User: How can a small protein cover a site that combines the hydrogen-bonding edge of a strand with greasy helix surfaces and scattered charges? The target is the putative 3-oxoacyl-[acyl-carrier-protein] reductase FabG from Streptomyces.

Target sequence: MTYVAARDVLHANLLSAFLVMKHLMPLAPEPGASIVCVSSRLGMVGMPDQTLYSAAKGGLIALARGAAMEWASRNIRVNVVAPGLTATPIIEASFQRRPDPAAYRRVREDSVPLRRLAAPEEVADAVLFLACPESSDVTGAVLPVDGGYTAF

Starting minibinder: SDIPLDPIILVEGEMTPAELRNAILRAIDITLELAKERADAGLPPRTHGIRIRRVGDRVTVEPVEP

Expert: The 66-residue binder pairs its first strand with the backbone of target Ser34, Val36 and Val38, and lays its helix against target Ala124, Val127 and Leu128. All structures and binding changes here are computational predictions, not experimental observations.

User: What does L32V do in the helix?

Expert: Predicted binding is unchanged. Binder Leu32 only grazes target Pro89 and Ile90, so probably little is sacrificed when the shorter valine makes no lasting contact. The starting sequence remains the working design.

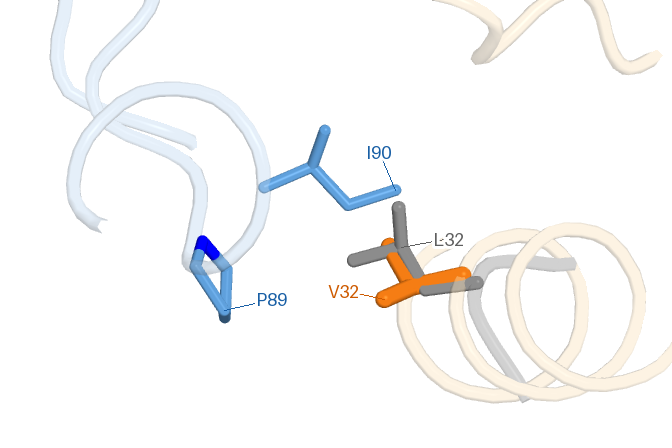
L32V near target Pro89 and Ile90, with the old side chain gray, the new one orange and target residues blue. Here and below, any dashes link polar atoms that lie close in one sampled model; only those that persist from model to model count as bonds in the text.

User: And I24M+R51V?

Expert: Predicted binding is far weaker, and the mutant is dropped. In the binder's helix, Met24 keeps isoleucine's contacts with target Ala124 and Val127 but loses Leu128. On its second strand, Val51 gives up arginine's hydrogen bond to the target Leu27 backbone and most of the packing there. Either replacement could be responsible.

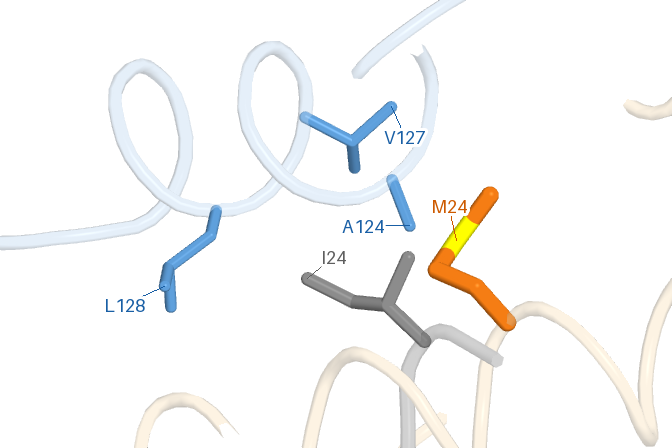
I24M beside target Ala124, Val127 and Leu128.

User: What about I3S+P4A in the N-terminal loop?

Expert: Predicted binding is improved, and this becomes the working design. Neither old residue holds a steady contact. Now binder Ser3 rests against target Thr86 and hydrogen-bonds through its backbone to Thr88, while binder Ala4 meets target Ile90. Binder Asp2 and Leu5 gain contacts too. Removing a bulky side chain and a rigid proline may let the loop settle, though their contributions cannot be separated.

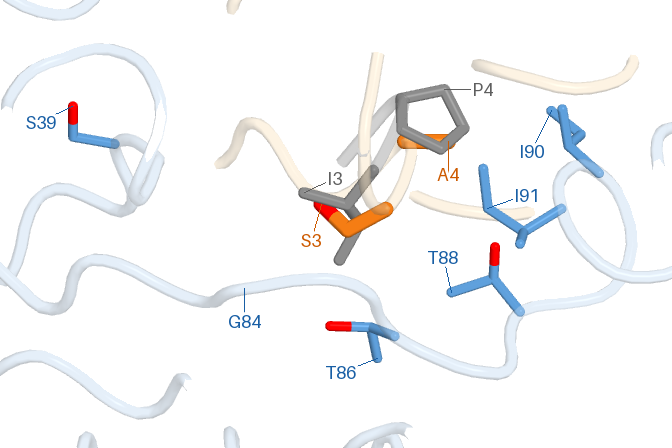
I3S+P4A near target Thr86, Thr88 and Ile90.

User: How does D2N fare next door?

Expert: It ranks about the same, so aspartate stays. Binder Asp2 forms a salt bridge with target Arg41 and a backbone hydrogen bond with Thr86, whereas neutral asparagine just brushes target Tyr53 and Ile91. The contacts do not explain why this costs so little.

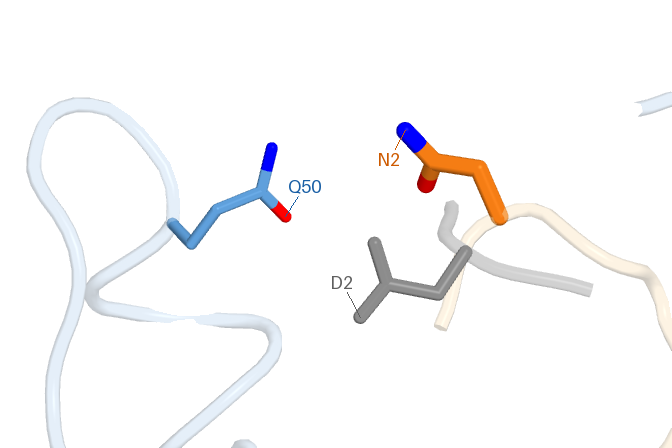
D2N near target Gln50, with the old binder laid onto the new pose.

User: What happens with E12Y on the first strand?

Expert: Predicted affinity increases, and Tyr12 joins the working design. Glutamate lies against only target Pro29. Tyrosine covers target Leu27, Ala28 and Pro29 and hydrogen-bonds to the Leu24 backbone, while binder Gly13 gains a backbone bond with target Gly32. An aromatic ring plausibly suits this largely nonpolar patch better than a charge.

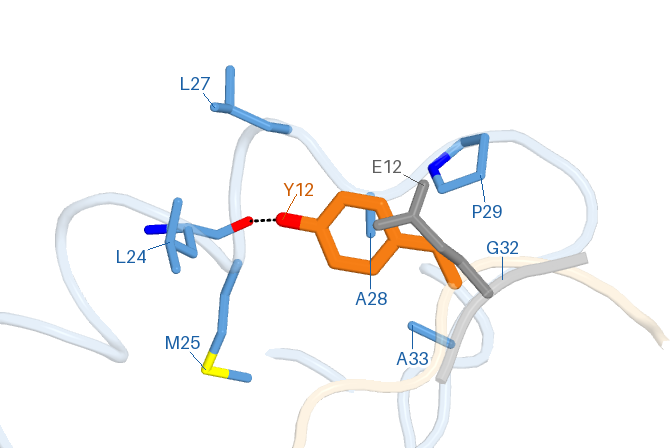
E12Y among target Leu24, Leu27, Ala28 and Pro29.

User: And D2Q+I9W?

Expert: This is a large predicted loss, so neither is kept. Binder Gln2 trades salt bridges with target Arg41 and Arg108 for a hydrogen bond to Gln50 and contact with Tyr53. On the binder's first strand, Trp9 retains the backbone bond to target Val36 and adds packing against it. New contacts alone evidently do not guarantee a better design.

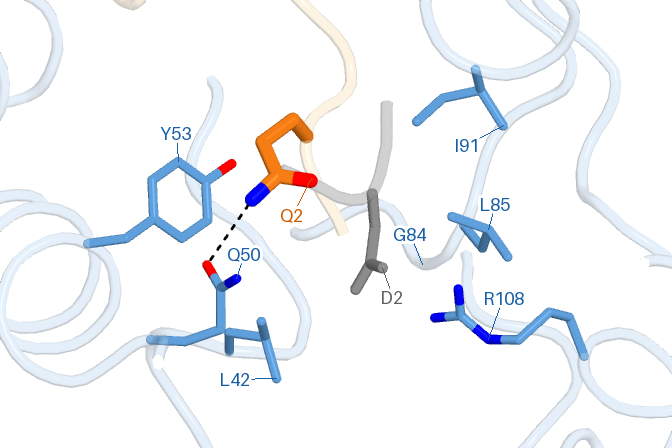
D2Q with target Gln50, Tyr53 and Arg108.

User: What about E14D, in the loop after that strand?

Expert: Predicted affinity holds level, and Glu14 stays. Neither acid engages the target steadily, which may be why shortening the side chain matters little.

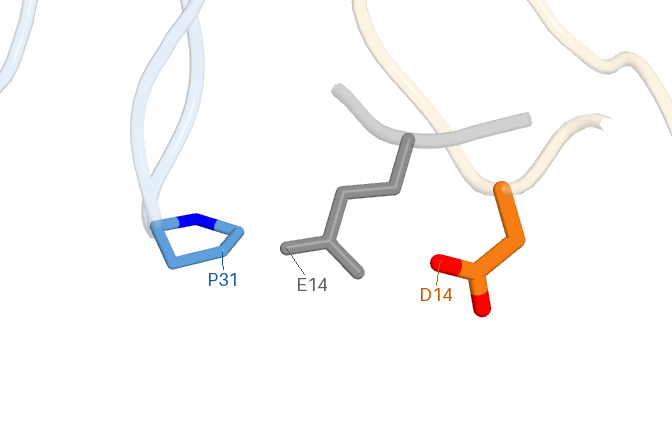
E14D near target Pro31.

User: How does Y12K+R21E compare?

Expert: It ranks worse and is set aside. Binder Lys12 merely skims the patch that tyrosine covers. In the binder's helix, Glu21 still touches target Leu128, but replaces arginine's salt bridge to target Asp125 with two neighboring negative charges. Lost packing and repulsion may both contribute.

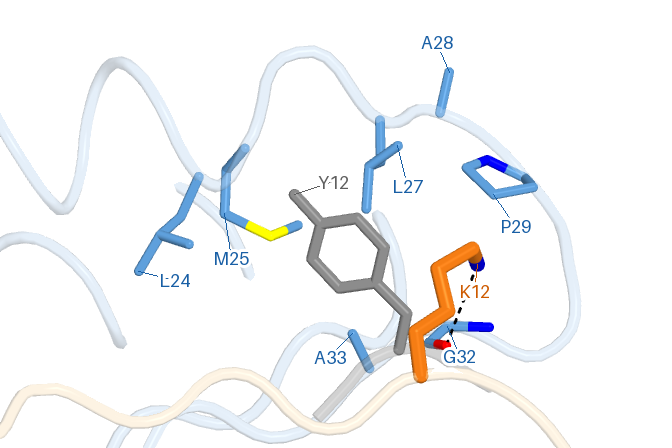
Y12K beside target Leu27, Pro29, Gly32 and Ala33.

User: What does A39E do in the helix?

Expert: Predicted binding is unchanged, so alanine remains. Binder Ala39 scarcely reaches target Ile90, and glutamate adds only a glancing contact with target Arg97, without a salt bridge.

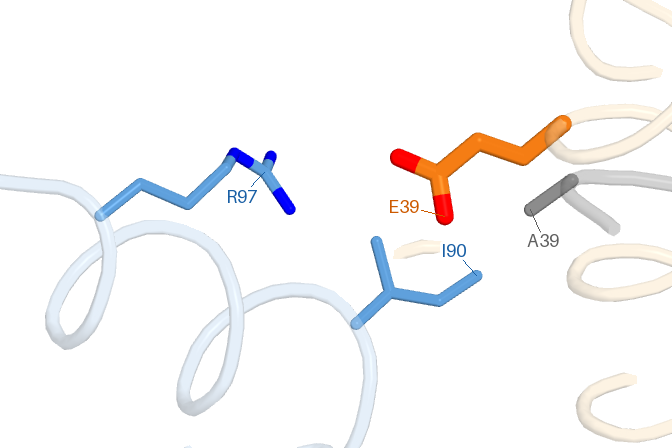
A39E near target Ile90 and Arg97.

User: And S3N?

Expert: The mutant ranks about level with the working design, which keeps Ser3. Asparagine adds contact with target Thr86, but both residues bond to target Thr88 through their backbone, which probably makes either small polar side chain acceptable.

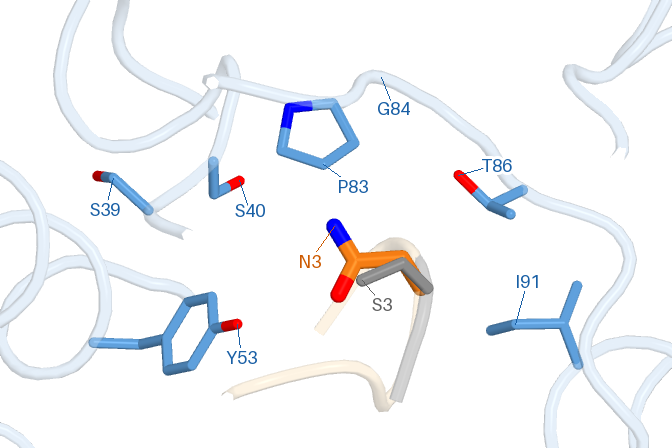
S3N near target Gly84, Thr86 and Ile91.

User: What comes of L10P+T47E?

Expert: Predicted binding is sharply reduced, and both are discarded. In the working design, Leu10 nestles against target Leu24 and Ile35, while the binder's loop residue Thr47 hydrogen-bonds to target Ala12 and Asn13. The mutant cannot be placed reliably, so its contacts are unknown. Proline, lacking a backbone NH, could disrupt the strand, but the glutamate may also be at fault.

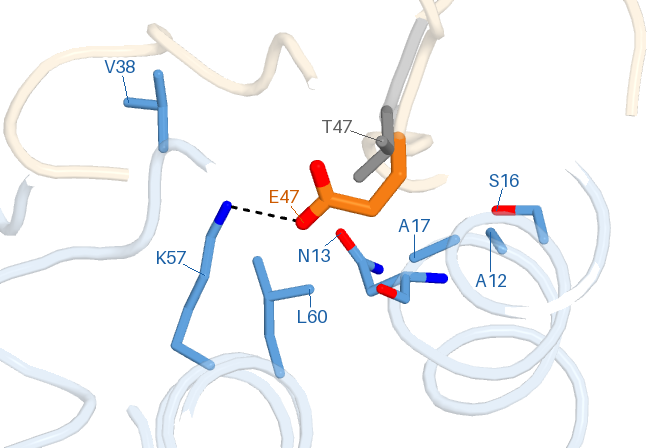
T47E with target Ala12, Asn13 and Ala17.

User: What about D2Q alone?

Expert: Predicted binding is essentially unchanged, and Asp2 stays. Glutamine has no stable target contact, so aspartate's salt bridges again look dispensable. This points to tryptophan, alone or in combination, as the problem in D2Q+I9W, perhaps because its bulk fits poorly at the paired strands.

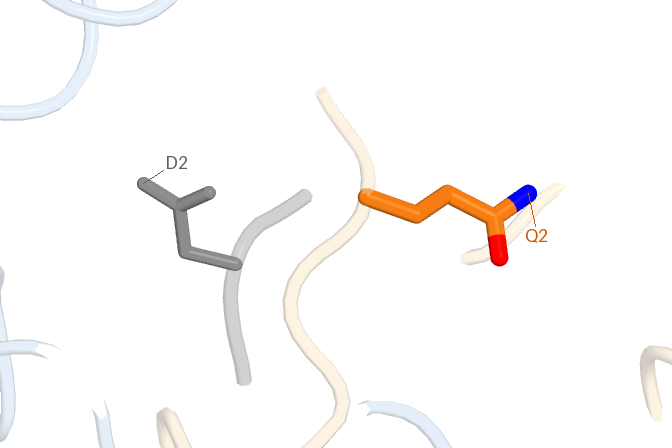
D2Q, with the old binder laid onto the new pose and no target residue close enough to draw.

User: How does Y12R fare?

Expert: Predicted affinity decreases, so tyrosine is retained. Arginine leaves target Leu27, Ala28 and Pro29 for Pro26 and Glu30, and binder Gly13 loses its bond to target Gly32. Tyrosine thus outranks both an acid and a base here, consistent with a preference for ring packing.

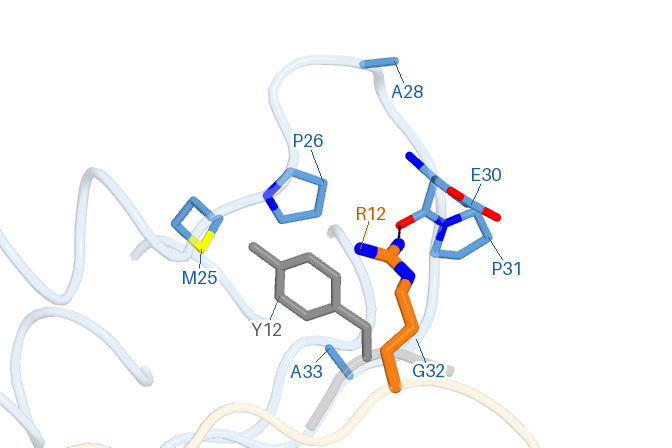
Y12R near target Pro26, Ala28 and Glu30.

User: And P7M, at the start of the first strand?

Expert: Predicted binding is stronger, and Met7 enters the working design. Like proline, it lies against target Val38 and shares a backbone hydrogen bond with it, so its own contacts do not explain the gain. Neighboring binder Ile8 picks up target Met21 and Leu24 while losing Leu60, suggesting that a more flexible backbone may let the strand seat differently.

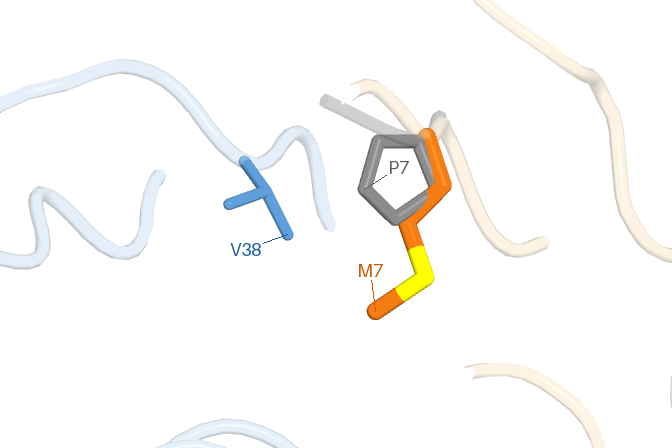
P7M beside target Val38.

User: What does I9Q+R51G do?

Expert: It ranks far worse and is not carried forward. Binder Gln9 preserves the backbone bond to target Val36, but binder Gly51 has no side chain to replace arginine's contact with target Leu27. Binder Ile8 also loses target Val20 and Leu24. Both replacements favor strand structure less than the originals, so either may loosen the sheet.

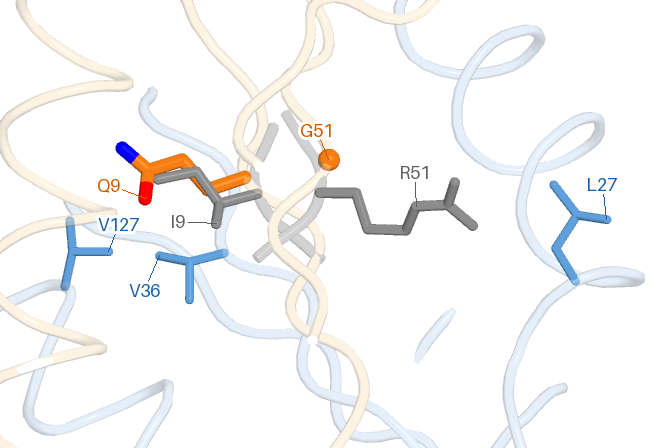
I9Q+R51G with target Leu27, Val36 and Val127.

User: What about M7I+R21E?

Expert: Predicted binding is reduced, leaving the working design as it is. Binder Ile7 keeps methionine's contacts with target Val38, while binder Glu21 again faces the like charge of target Asp125. Repulsion in place of a salt bridge fits both mutants carrying R21E, although neither isolates it.

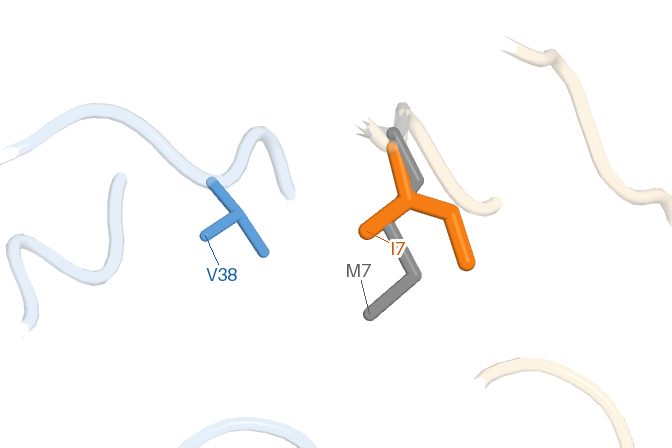
M7I beside target Val38.

User: And P66E at the C-terminus?

Expert: There is no clear predicted gain or loss, and proline stays. Binder Pro66 touches target Leu19, Val20 and His23, whereas glutamate keeps only His23. That extra terminal packing appears to contribute little.

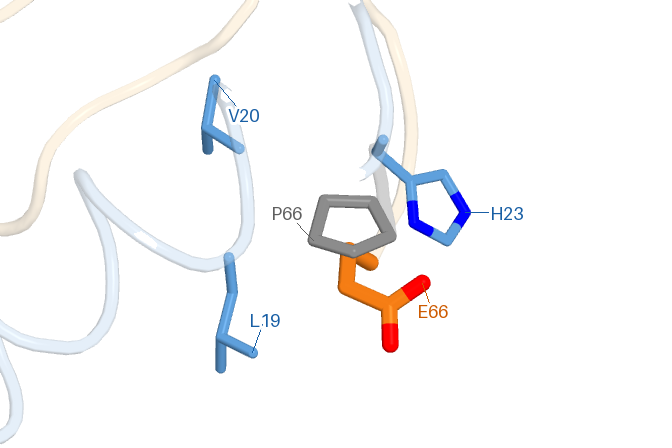
P66E near target Leu19, Val20 and His23.

User: How does L5E+I28Y compare?

Expert: Predicted binding is weaker, so neither is adopted. Binder Glu5 gains a hydrogen bond to target Thr88 but loses leucine's contact with Val123, and the binder's loop sheds backbone bonds to target Thr86 and Thr88. In the helix, binder Tyr28 loses isoleucine's contact with target Ala124. Either loss of nonpolar packing could matter.

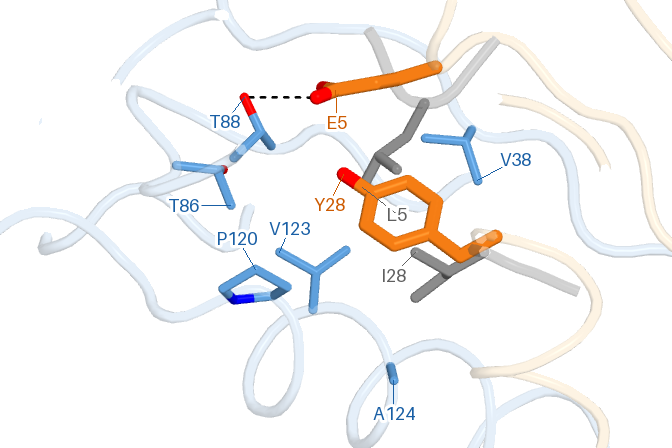
L5E+I28Y with target Thr88, Val123 and Ala124.

User: Which design ranks best overall, and what does this target want?

Expert: The best carries I3S+P4A+P7M+E12Y, with far stronger predicted binding than the start and a confidently modelled interface.

Final sequence: SDSALDMIILVYGEMTPAELRNAILRAIDITLELAKERADAGLPPRTHGIRIRRVGDRVTVEPVEP

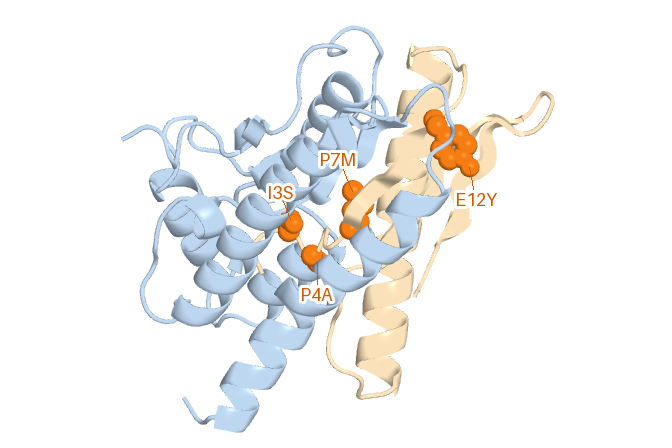
The final complex, with the target pale blue, the binder pale orange and the side chains of I3S+P4A+P7M+E12Y as orange spheres.

The predictions favor a binder strand whose residues 7, 9 and 11 pair with target Val38, Val36 and Ser34, with nonpolar Ile8 and Leu10 between them. At its ends, they prefer methionine to proline at position 7, and tyrosine to a charged residue at 12. In the preceding loop, Ser3 and Ala4 together suit the surface around target Thr88 and Ile90.

Paired replacements suggest, less certainly, keeping aliphatic side chains at binder positions 5, 9, 24 and 28, Arg21 opposite target Asp125, and binder Arg51 against target Leu27. They argue against proline in mid-strand, tryptophan or glutamine at 9, and an acid at 21. Binder positions 2, 14, 32, 39 and 66 tolerate the replacements tried, without a predicted gain.